# Reading an antibody interface on a plant ubiquitin-like protein

The starting design is an antibody Fv whose VH loops lie across the strands and loops of a ubiquitin-like domain-containing protein from Nepetoideae, with VL touching a neighboring patch.

Target sequence: MEGRATTSGKSRLDQPLQHKTVVAIKSQDGDTAYYRVEREKKIGVLLSIYCKGRNIKKSDVTFIHDGVRIQPTKTFIQLGIKDGDEIDAMVHQNGGGYLC

Starting design: VH: DVQLQESGPSLVKPSQTLSLTCSVTGDSIDLYIWSWIRKFPGNRLEYMGYVLDKKFYYYNPSLKSRISITRDTSKNQYYLDLNSVTTEDTATYYCANGRAQYWGQGTLVTVSA VL: DIVLTQSPATLSVTPGNSVSLSCRASQSVGHRLHWYQQKSHESPRLLIKYSNTRESGIPSRFSGSGSGTDFTLSINSVETEDFGMYFCQQNYYSPYTFGGGTKLEIK

The predicted pose of the binder on its target:
Amino acid sequence: MEGRATTSGKSRLDQPLQHKTVVAIKSQDGDTAYYRVEREKKIGVLLSIYCKGRNIKKSDVTFIHDGVRIQPTKTFIQLGIKDGDEIDAMVHQNGGGYLC
Amino acid sequence: DVQLQESGPSLVKPSQTLSLTCSVTGDSIDLYIWSWIRKFPGNRLEYMGYVLDKKFYYYNPSLKSRISITRDTSKNQYYLDLNSVTTEDTATYYCANGRAQYWGQGTLVTVSA
Amino acid sequence: DIVLTQSPATLSVTPGNSVSLSCRASQSVGHRLHWYQQKSHESPRLLIKYSNTRESGIPSRFSGSGSGTDFTLSINSVETEDFGMYFCQQNYYSPYTFGGGTKLEIK
Repeated sequence: MEGRATTSGKSRLDQPLQHKTVVAIKSQDGDTAYYRVEREKKIGVLLSIYCKGRNIKKSDVTFIHDGVRIQPTKTFIQLGIKDGDEIDAMVHQNGGGYLC
Repeated sequence: DVQLQESGPSLVKPSQTLSLTCSVTGDSIDLYIWSWIRKFPGNRLEYMGYVLDKKFYYYNPSLKSRISITRDTSKNQYYLDLNSVTTEDTATYYCANGRAQYWGQGTLVTVSA
Repeated sequence: DIVLTQSPATLSVTPGNSVSLSCRASQSVGHRLHWYQQKSHESPRLLIKYSNTRESGIPSRFSGSGSGTDFTLSINSVETEDFGMYFCQQNYYSPYTFGGGTKLEIK
């Protein structure tokens, strides 16, 4: 199941798509969702959209980009997340003890 | 300029616990995932697992009940404990950052009576 | 478990020639296929991430291609420092796995 960010409507003269970036969030089972984002925005909004769309509590998941735990208060620019980059979603499971 | 270095015994007896330390310099370990990878004789690599914190970690299922990966941010170190070793655990053990971009030099651990 | 099959096991080449190394996955790993080099007495280093993206500092003679199950590492005009082992690795499905390696050696 994929979530989507809708590109905001702007005049072509403003070239709003030059500031848009496509990022993916991938779970360890291979489920991948693609989003269009504005790089100057805080990533926490996207992470909340992902969690809500999958009915996952924020406390039961962590997000990793390029081996680094994502701080939700950072922007995509501050995190160095570029067009086409993937974010790993790791879901904690109670009982049994280990996530994959 | 992140650097990693493995330390620990080079010889462990069967049934004992293999304990290794990875010392990290050039960055704090607090925000990253940190991995252990081993290379067996014959050039076979195995991803053993990683640690982020007490809640989020990964252990290779082939090792699941025997492996523990922990960290100590005050010492900027993370650790491998592998219980109940056999001669099949003889390998070169590497610590690496989560992207496996930076690797330690590797330490050969031999499991022998 | 995803099995990564690398071929050939050994590749002999004269410096200056170009080569291609193959990695085949037992099921699709998307573009989550990474290439490592390990020279004698050194630790592995990451060459190519996500099938086709060179890691910073890697010479442009290295390139990667492929997606899904079939992947290629290409070395244009092999240099003497390129001899050693090459491994592919996937992190699409747990457990993460490595290929068995290709030894690149001087002919």

Numbering is sequential along each chain. In VH, CDR-H1 makes backbone hydrogen bonds with target Gly67 and Arg69, CDR-H2 stretches from Arg69 to His92, and CDR-H3 meets Asp66. VL contacts target Lys26, Gln28, Glu86 and Asp88.

All structures and binding changes here come from computer prediction, not laboratory measurement. Each mutant is built on, and compared with, the best design so far, called the template.

## 1. VH 99

What does isoleucine in place of VH Arg99 do? Predicted binding is about the same. In CDR-H3, the arginine packs against target Asp66 and forms a salt bridge with it, whereas isoleucine only grazes it. Elsewhere, VH Phe56 gains contact with target Met90, and VH Ile33 stops packing on Gly67. The salt bridge seems dispensable, and the template stays.

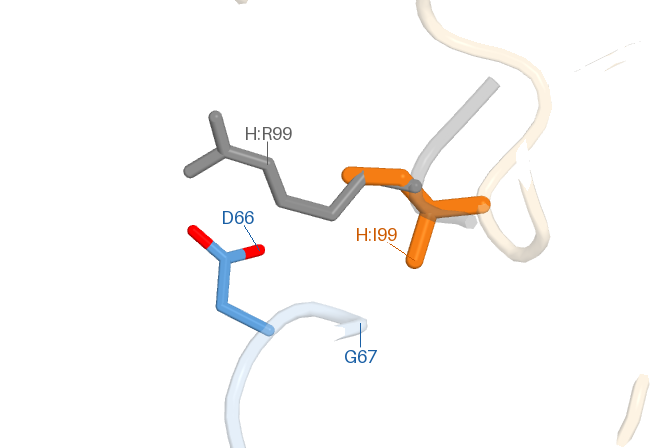
Isoleucine replaces VH Arg99 near target Asp66 and Gly67, with the old side chain gray, the new one orange and target residues blue. These views use one predicted model apiece and draw its polar contacts as dashes; the discussion ignores those that don't recur across predictions.

## 2. VH 33, 55 and 56

How does VH fare with leucine in place of Ile33, arginine in place of Lys55 and leucine in place of Phe56? It ranks level with the template, which is kept.

The pose shifts. Leu33 retains target Ile64 and the backbone bond to Gly67. Arg55 still rests on target His92, but trades the lysine's hydrogen bonds to Ser59 and His92 for a backbone bond to Gln93. Leu56 covers target Thr62 and Met90, where phenylalanine covered Asp60, Val61, Thr62 and His92. Gains and losses may simply cancel.

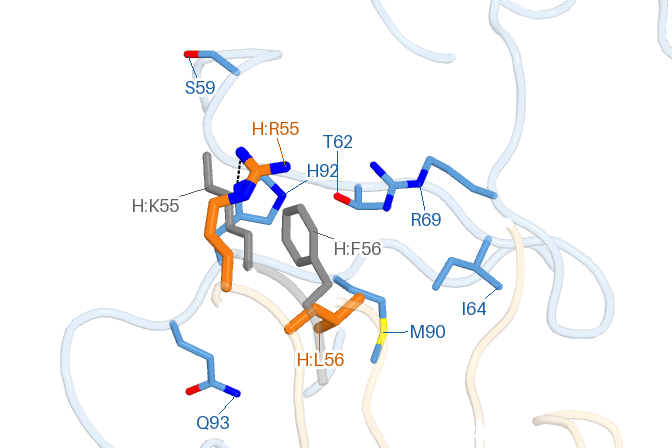
Arginine replaces VH Lys55 and leucine VH Phe56, near target Ser59, Thr62, Met90, His92 and Gln93.

## 3. VH 33 and 55, VL 94

What follows from glutamate in place of both VH Ile33 and VH Lys55, with tyrosine in place of VL Ser94? The mutant is predicted to bind far worse and is dropped.

No reliable pose emerges, so only the old contacts can guide us. Ile33 packs on target Ile64, a greasy surface that offers a carboxylate no compensation for shedding water. Glutamate also reverses the charge at 55, beside target Ser59 and His92. Ser94 has no consistent contact, but any of the changes could contribute.

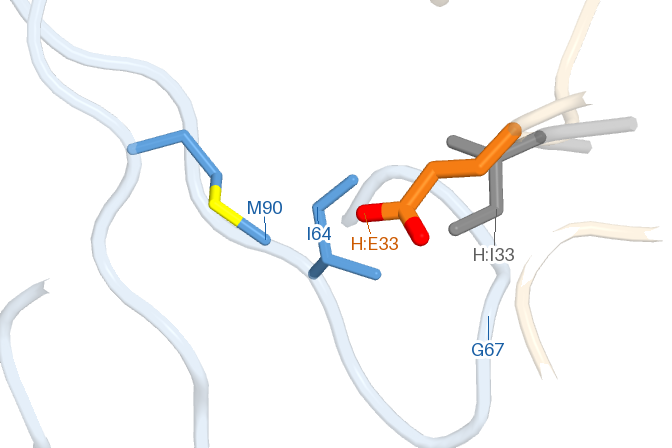
Glutamate replaces VH Ile33 near target Ile64, Gly67 and Met90.

## 4. VH 98, VL 94

How about arginine in place of VH Gly98 and aspartate in place of VL Ser94? Predicted binding is weaker, so the template stands. The calculation cannot place this mutant with confidence. Gly98 just brushes target Gly67, and a long side chain might crowd that spot or distort CDR-H3. The new charge at VL 94 cannot be ruled out either.

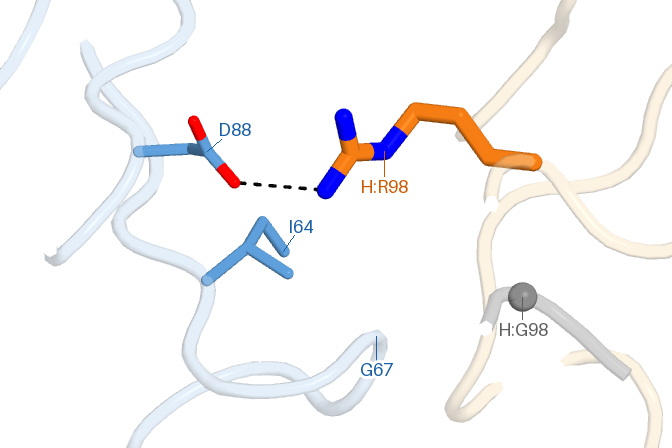
Arginine replaces VH Gly98 near target Ile64, Gly67 and Asp88.

## 5. VH 33 and 98, VL 32

What happens with valine in place of VH Ile33, isoleucine in place of VH Gly98 and alanine in place of VL Arg32? The calculation strongly disfavors the combination, and it is set aside.

Its pose is uncertain. In the template, CDR-L1's Arg32 forms salt bridges with target Glu86 and Asp88 while packing against the like-charged Lys26. Alanine cannot supply those bridges. Valine also shortens the side chain facing target Ile64, and position 98 again gains bulk.

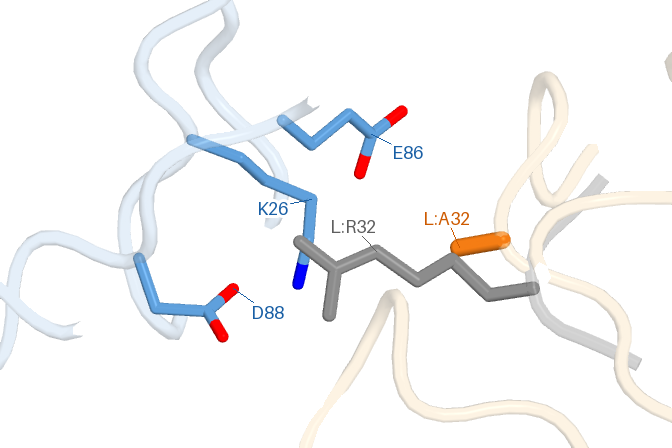
Alanine replaces VL Arg32 near target Lys26, Glu86 and Asp88.

## 6. VH 58 and 98, VL 32

What of leucine in place of VH Tyr58, isoleucine in place of VH Gly98 and phenylalanine in place of VL Arg32? These changes are expected to reduce affinity sharply and are not kept.

Again there is no dependable pose. Tyr58 hardly reaches target Cys100, so it has little direct contact to lose. Phenylalanine offers bulk at VL 32 but no charge for the acidic pair. Because this mutant and the previous one both lose Arg32 and gain Ile98, those effects cannot be separated.

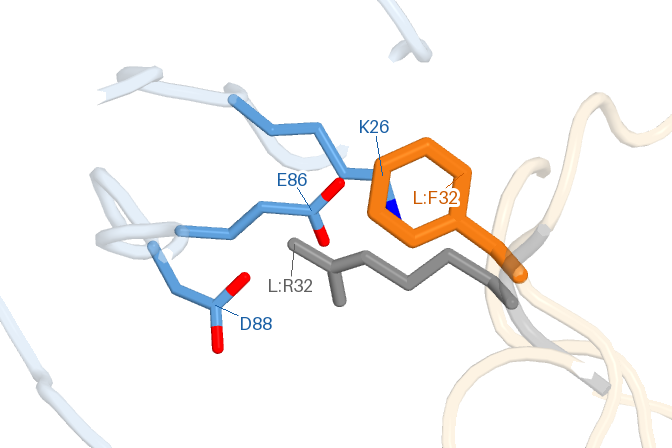
Phenylalanine replaces VL Arg32 near target Lys26, Glu86 and Asp88.

## 7. VL 50 and 92

Does VL benefit from lysine in place of Tyr50 and asparagine in place of Tyr92? The ranking hardly moves, and the template remains.

Tyr50 skims target Glu86, while Lys50 forms a salt bridge with Asp66. Asn92 keeps the backbone hydrogen bond to target Lys26 but loses the ring's packing against it. VH Phe56 also picks up target Met90. The new contacts may offset the lost packing, or none may matter much.

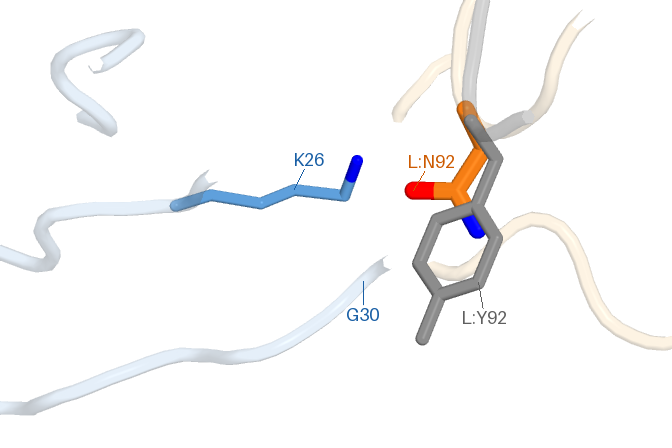
Asparagine replaces VL Tyr92 near target Lys26 and Gly30.

## 8. VH 59

What does tryptophan in place of VH Tyr59 bring? Predicted affinity is essentially unchanged, so the tyrosine stays. Neither ring makes lasting contact with the target. VH framework Arg71 now lies near the like-charged target Arg69, with no evident net cost.

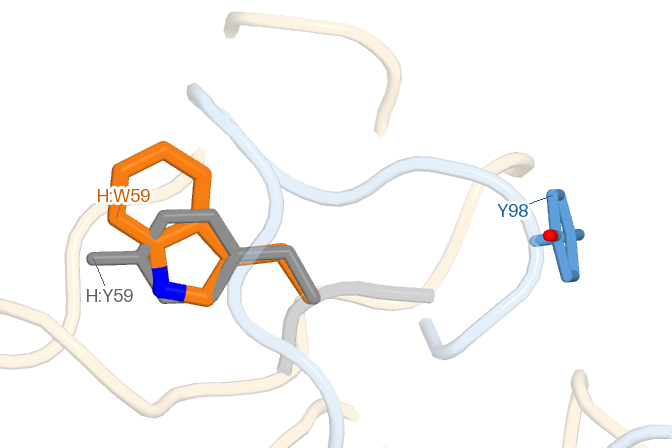
Tryptophan replaces VH Tyr59, shown with target Tyr98.

## 9. VH 32

And valine in place of VH Tyr32? This mutant is predicted to bind better and becomes the template.

Tyrosine packs on target Val68, whereas valine only lightly touches Gly67 and Val68. Next door, however, VH Leu31 gains packing against target Arg69. The smaller residue may let CDR-H1 settle more closely against this loop, so a change can help through its neighbors.

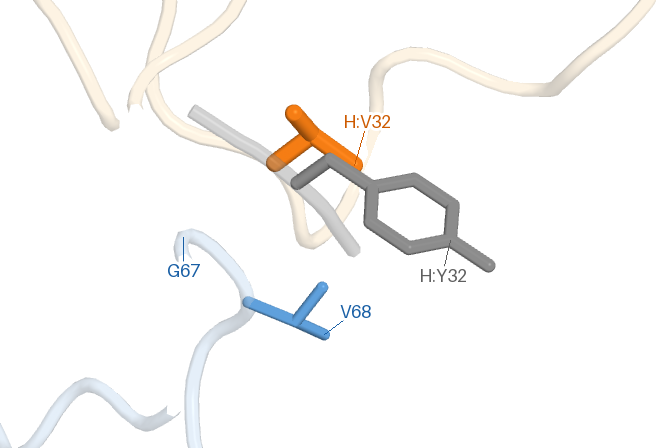
Valine replaces VH Tyr32 near target Gly67 and Val68.

## 10. VH 32 and 52, VL 92

What comes of arginine in place of VH Val32, methionine in place of VH Leu52 and leucine in place of VL Tyr92? The mutant ranks far lower and is discarded.

With no trustworthy pose, the cause is open. Arginine brings positive charge to a loop that carries target Arg69, and methionine alters the side chain packing on that same residue. Leucine removes the ring against target Lys26, although asparagine was tolerated there in mutant 7.

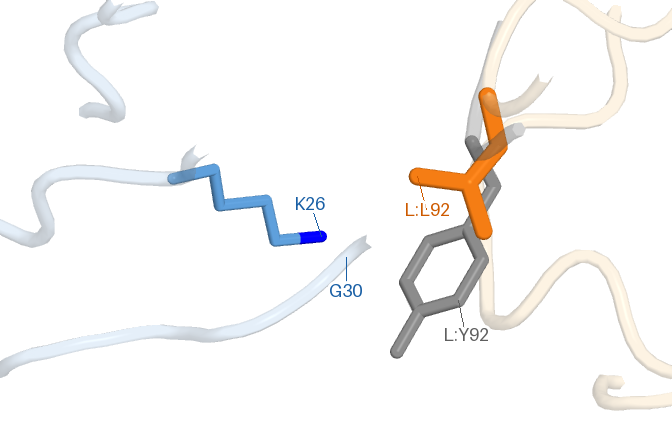
Leucine replaces VL Tyr92 near target Lys26 and Gly30.

## 11. VH 31 and 56, VL 92

What is the effect of aspartate in place of VH Leu31, threonine in place of VH Phe56 and phenylalanine in place of VL Tyr92? Predicted binding is stronger, and all three changes carry forward.

Asp31 keeps the backbone bond and packing with target Arg69 and adds a salt bridge, though contact with Gln71 goes. Thr56 gives up the ring's broad coverage but hydrogen-bonds to target Thr62 and packs on Thr62 and Met90. Phe92 preserves the contacts with target Lys26 and adds Gly30.

Nearby, VH Leu52 gains target Ile64, VH Tyr50 loses Met90, and VH Lys55 loses its bond to Ser59. The charge pairing is a plausible benefit, but no change is tested alone.

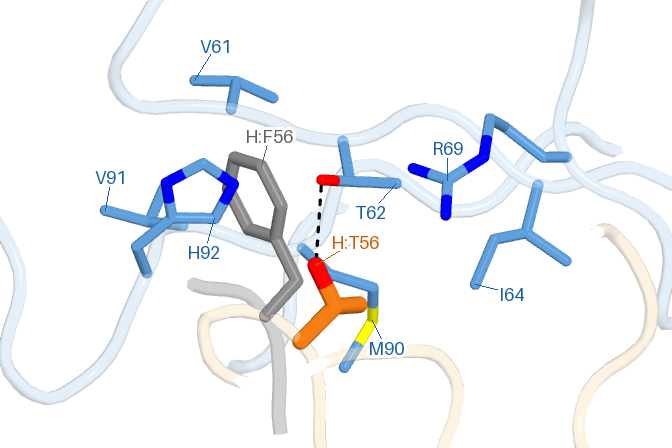
Threonine replaces VH Phe56 near target Val61, Thr62, Met90, Val91 and His92.

## 12. VH 99, VL 93

What about isoleucine in place of VH Arg99, now with leucine in place of VL Tyr93? The pair is favored by the calculation and enters the template.

Ile99 packs on target Asp66 without the salt bridge, and Leu93 rests on target Asp29 as tyrosine did. These contacts do not explain the gain. Isoleucine alone was neutral in mutant 1, but the template has since changed, so leucine cannot be given the credit.

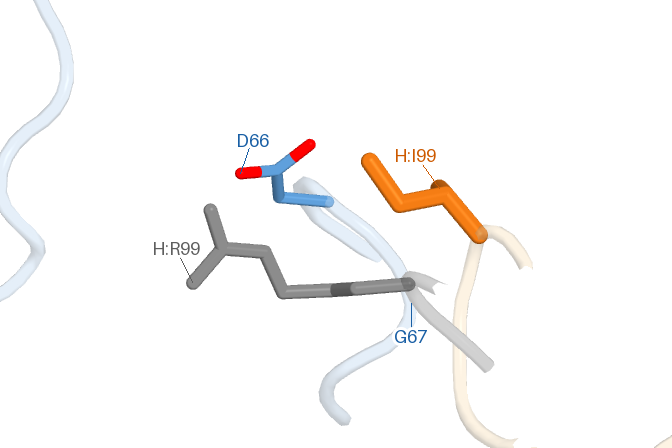
Isoleucine replaces VH Arg99 near target Asp66 and Gly67.

## 13. VH 55 and 56, VL 55

How do arginine in place of VH Lys55, leucine in place of VH Thr56 and methionine in place of VL Glu55 work together? They are expected to enhance affinity, giving a new template.

Arg55 keeps the packing on target His92 and the backbone bond to Gln93, and adds hydrogen bonds to His92 and the backbone of Ser59. Leu56 stays on target Thr62 and Met90 without threonine's hydrogen bond, while VH Leu52 loses Ile64. VL 55 has no stable contact either way.

Arginine's reach may help here. Yet both VH residues also appeared in mutant 2 without a net gain, suggesting that their value depends on their surroundings.

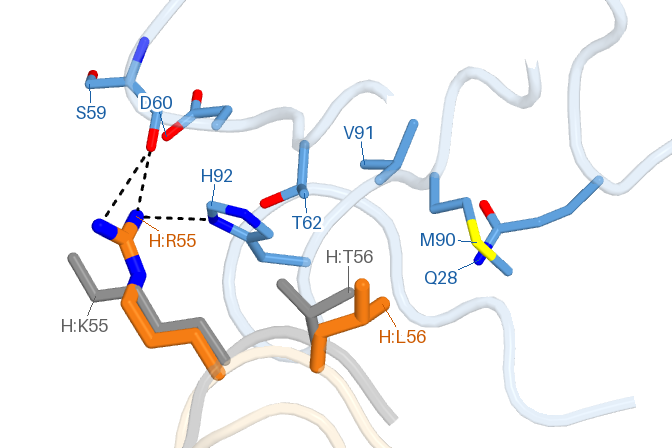
Arginine replaces VH Lys55 and leucine VH Thr56, near target Ser59, Thr62, Met90 and His92.

## 14. VH 30

Does threonine in place of VH Asp30 matter? Predicted binding stays much the same, and aspartate is retained. Asp30 has no persistent target contact, while Thr30 gains a backbone hydrogen bond to target Arg69. That residue is already well engaged, so another bond may add little.

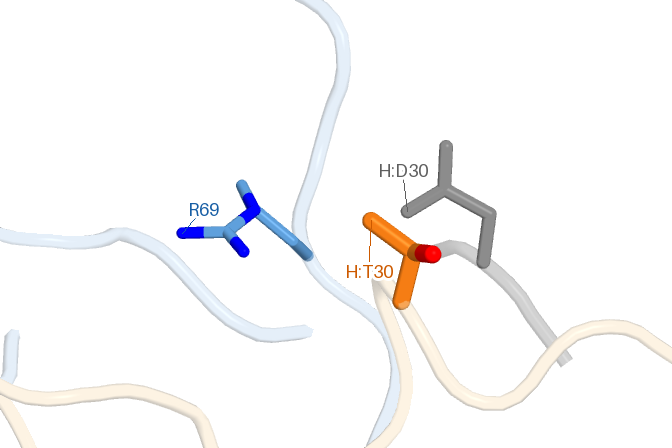
Threonine replaces VH Asp30 near target Arg69.

## 15. VH 50, VL 32 and 93

What results from aspartate in place of VH Tyr50, glycine in place of VL Arg32 and proline in place of VL Leu93? The mutant is predicted to bind much worse, leaving the template unchanged.

No convincing pose is found. Aspartate puts a charge where tyrosine, in this template, packs on target Met90. Glycine forfeits the bridges to target Glu86 and Asp88, and proline may reshape CDR-L3 beside target Asp29. Each is a plausible cost.

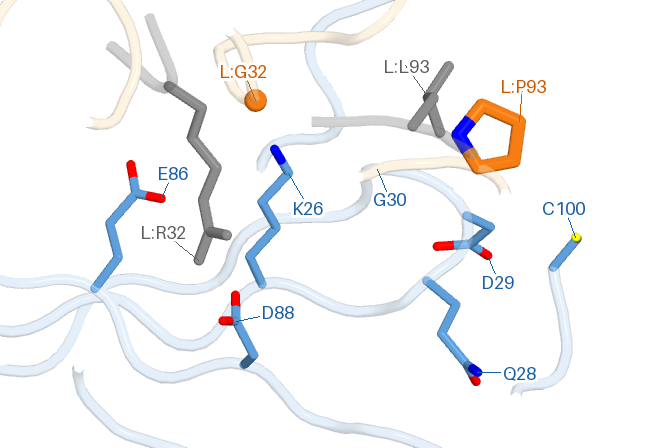
Glycine replaces VL Arg32 and proline VL Leu93, near target Lys26, Asp29, Glu86 and Asp88.

## What this target wants

The best design is mutant 13, which has a confidently modelled interface and is predicted to bind far better than the start. It carries VH Asp31, Val32, Arg55, Leu56 and Ile99, with VL Met55, Phe92 and Leu93.

Its sequence: VH: DVQLQESGPSLVKPSQTLSLTCSVTGDSIDDVIWSWIRKFPGNRLEYMGYVLDKRLYYYNPSLKSRISITRDTSKNQYYLDLNSVTTEDTATYYCANGIAQYWGQGTLVTVSA VL: DIVLTQSPATLSVTPGNSVSLSCRASQSVGHRLHWYQQKSHESPRLLIKYSNTRMSGIPSRFSGSGSGTDFTLSINSVETEDFGMYFCQQNFLSPYTFGGGTKLEIK

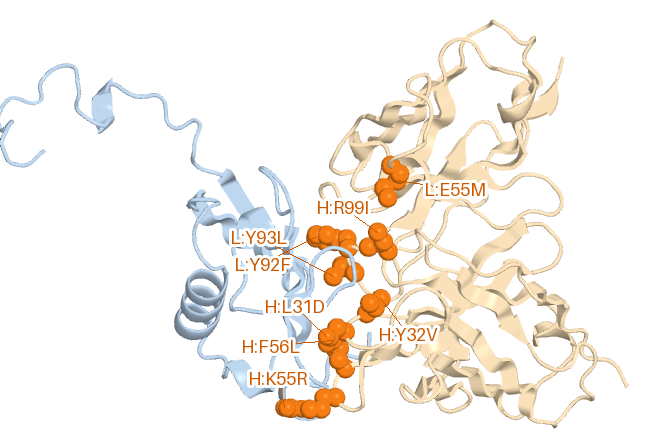
The whole final complex shows the target in pale blue, the binder in pale orange and side chains that differ from the start as orange spheres.

The predictions favor acidic VH Asp31 and Asp53 around target Arg69, with Leu52 packing alongside and a compact valine at VH 32. CDR-H1 keeps its backbone bonds to target Gly67 and Arg69. Largely nonpolar side chains at VH 33, 50 and 56 cover target Ile64, Met90 and Thr62, and a long, basic residue at VH 55 reaches Ser59 and His92.

In VL, the favored design holds Arg32 against target Glu86 and Asp88, an aromatic ring at 92 against Lys26, and leucine at 93 against Asp29. Target Asp66 accepts isoleucine at VH 99 and pairs with VL framework Lys49.

The calculations argue against removing VL Arg32, enlarging VH Gly98, or placing acids at VH 33, 50 or 55 or arginine at VH 32. Each warning comes from mutants with several changes, so it applies most firmly to those combinations.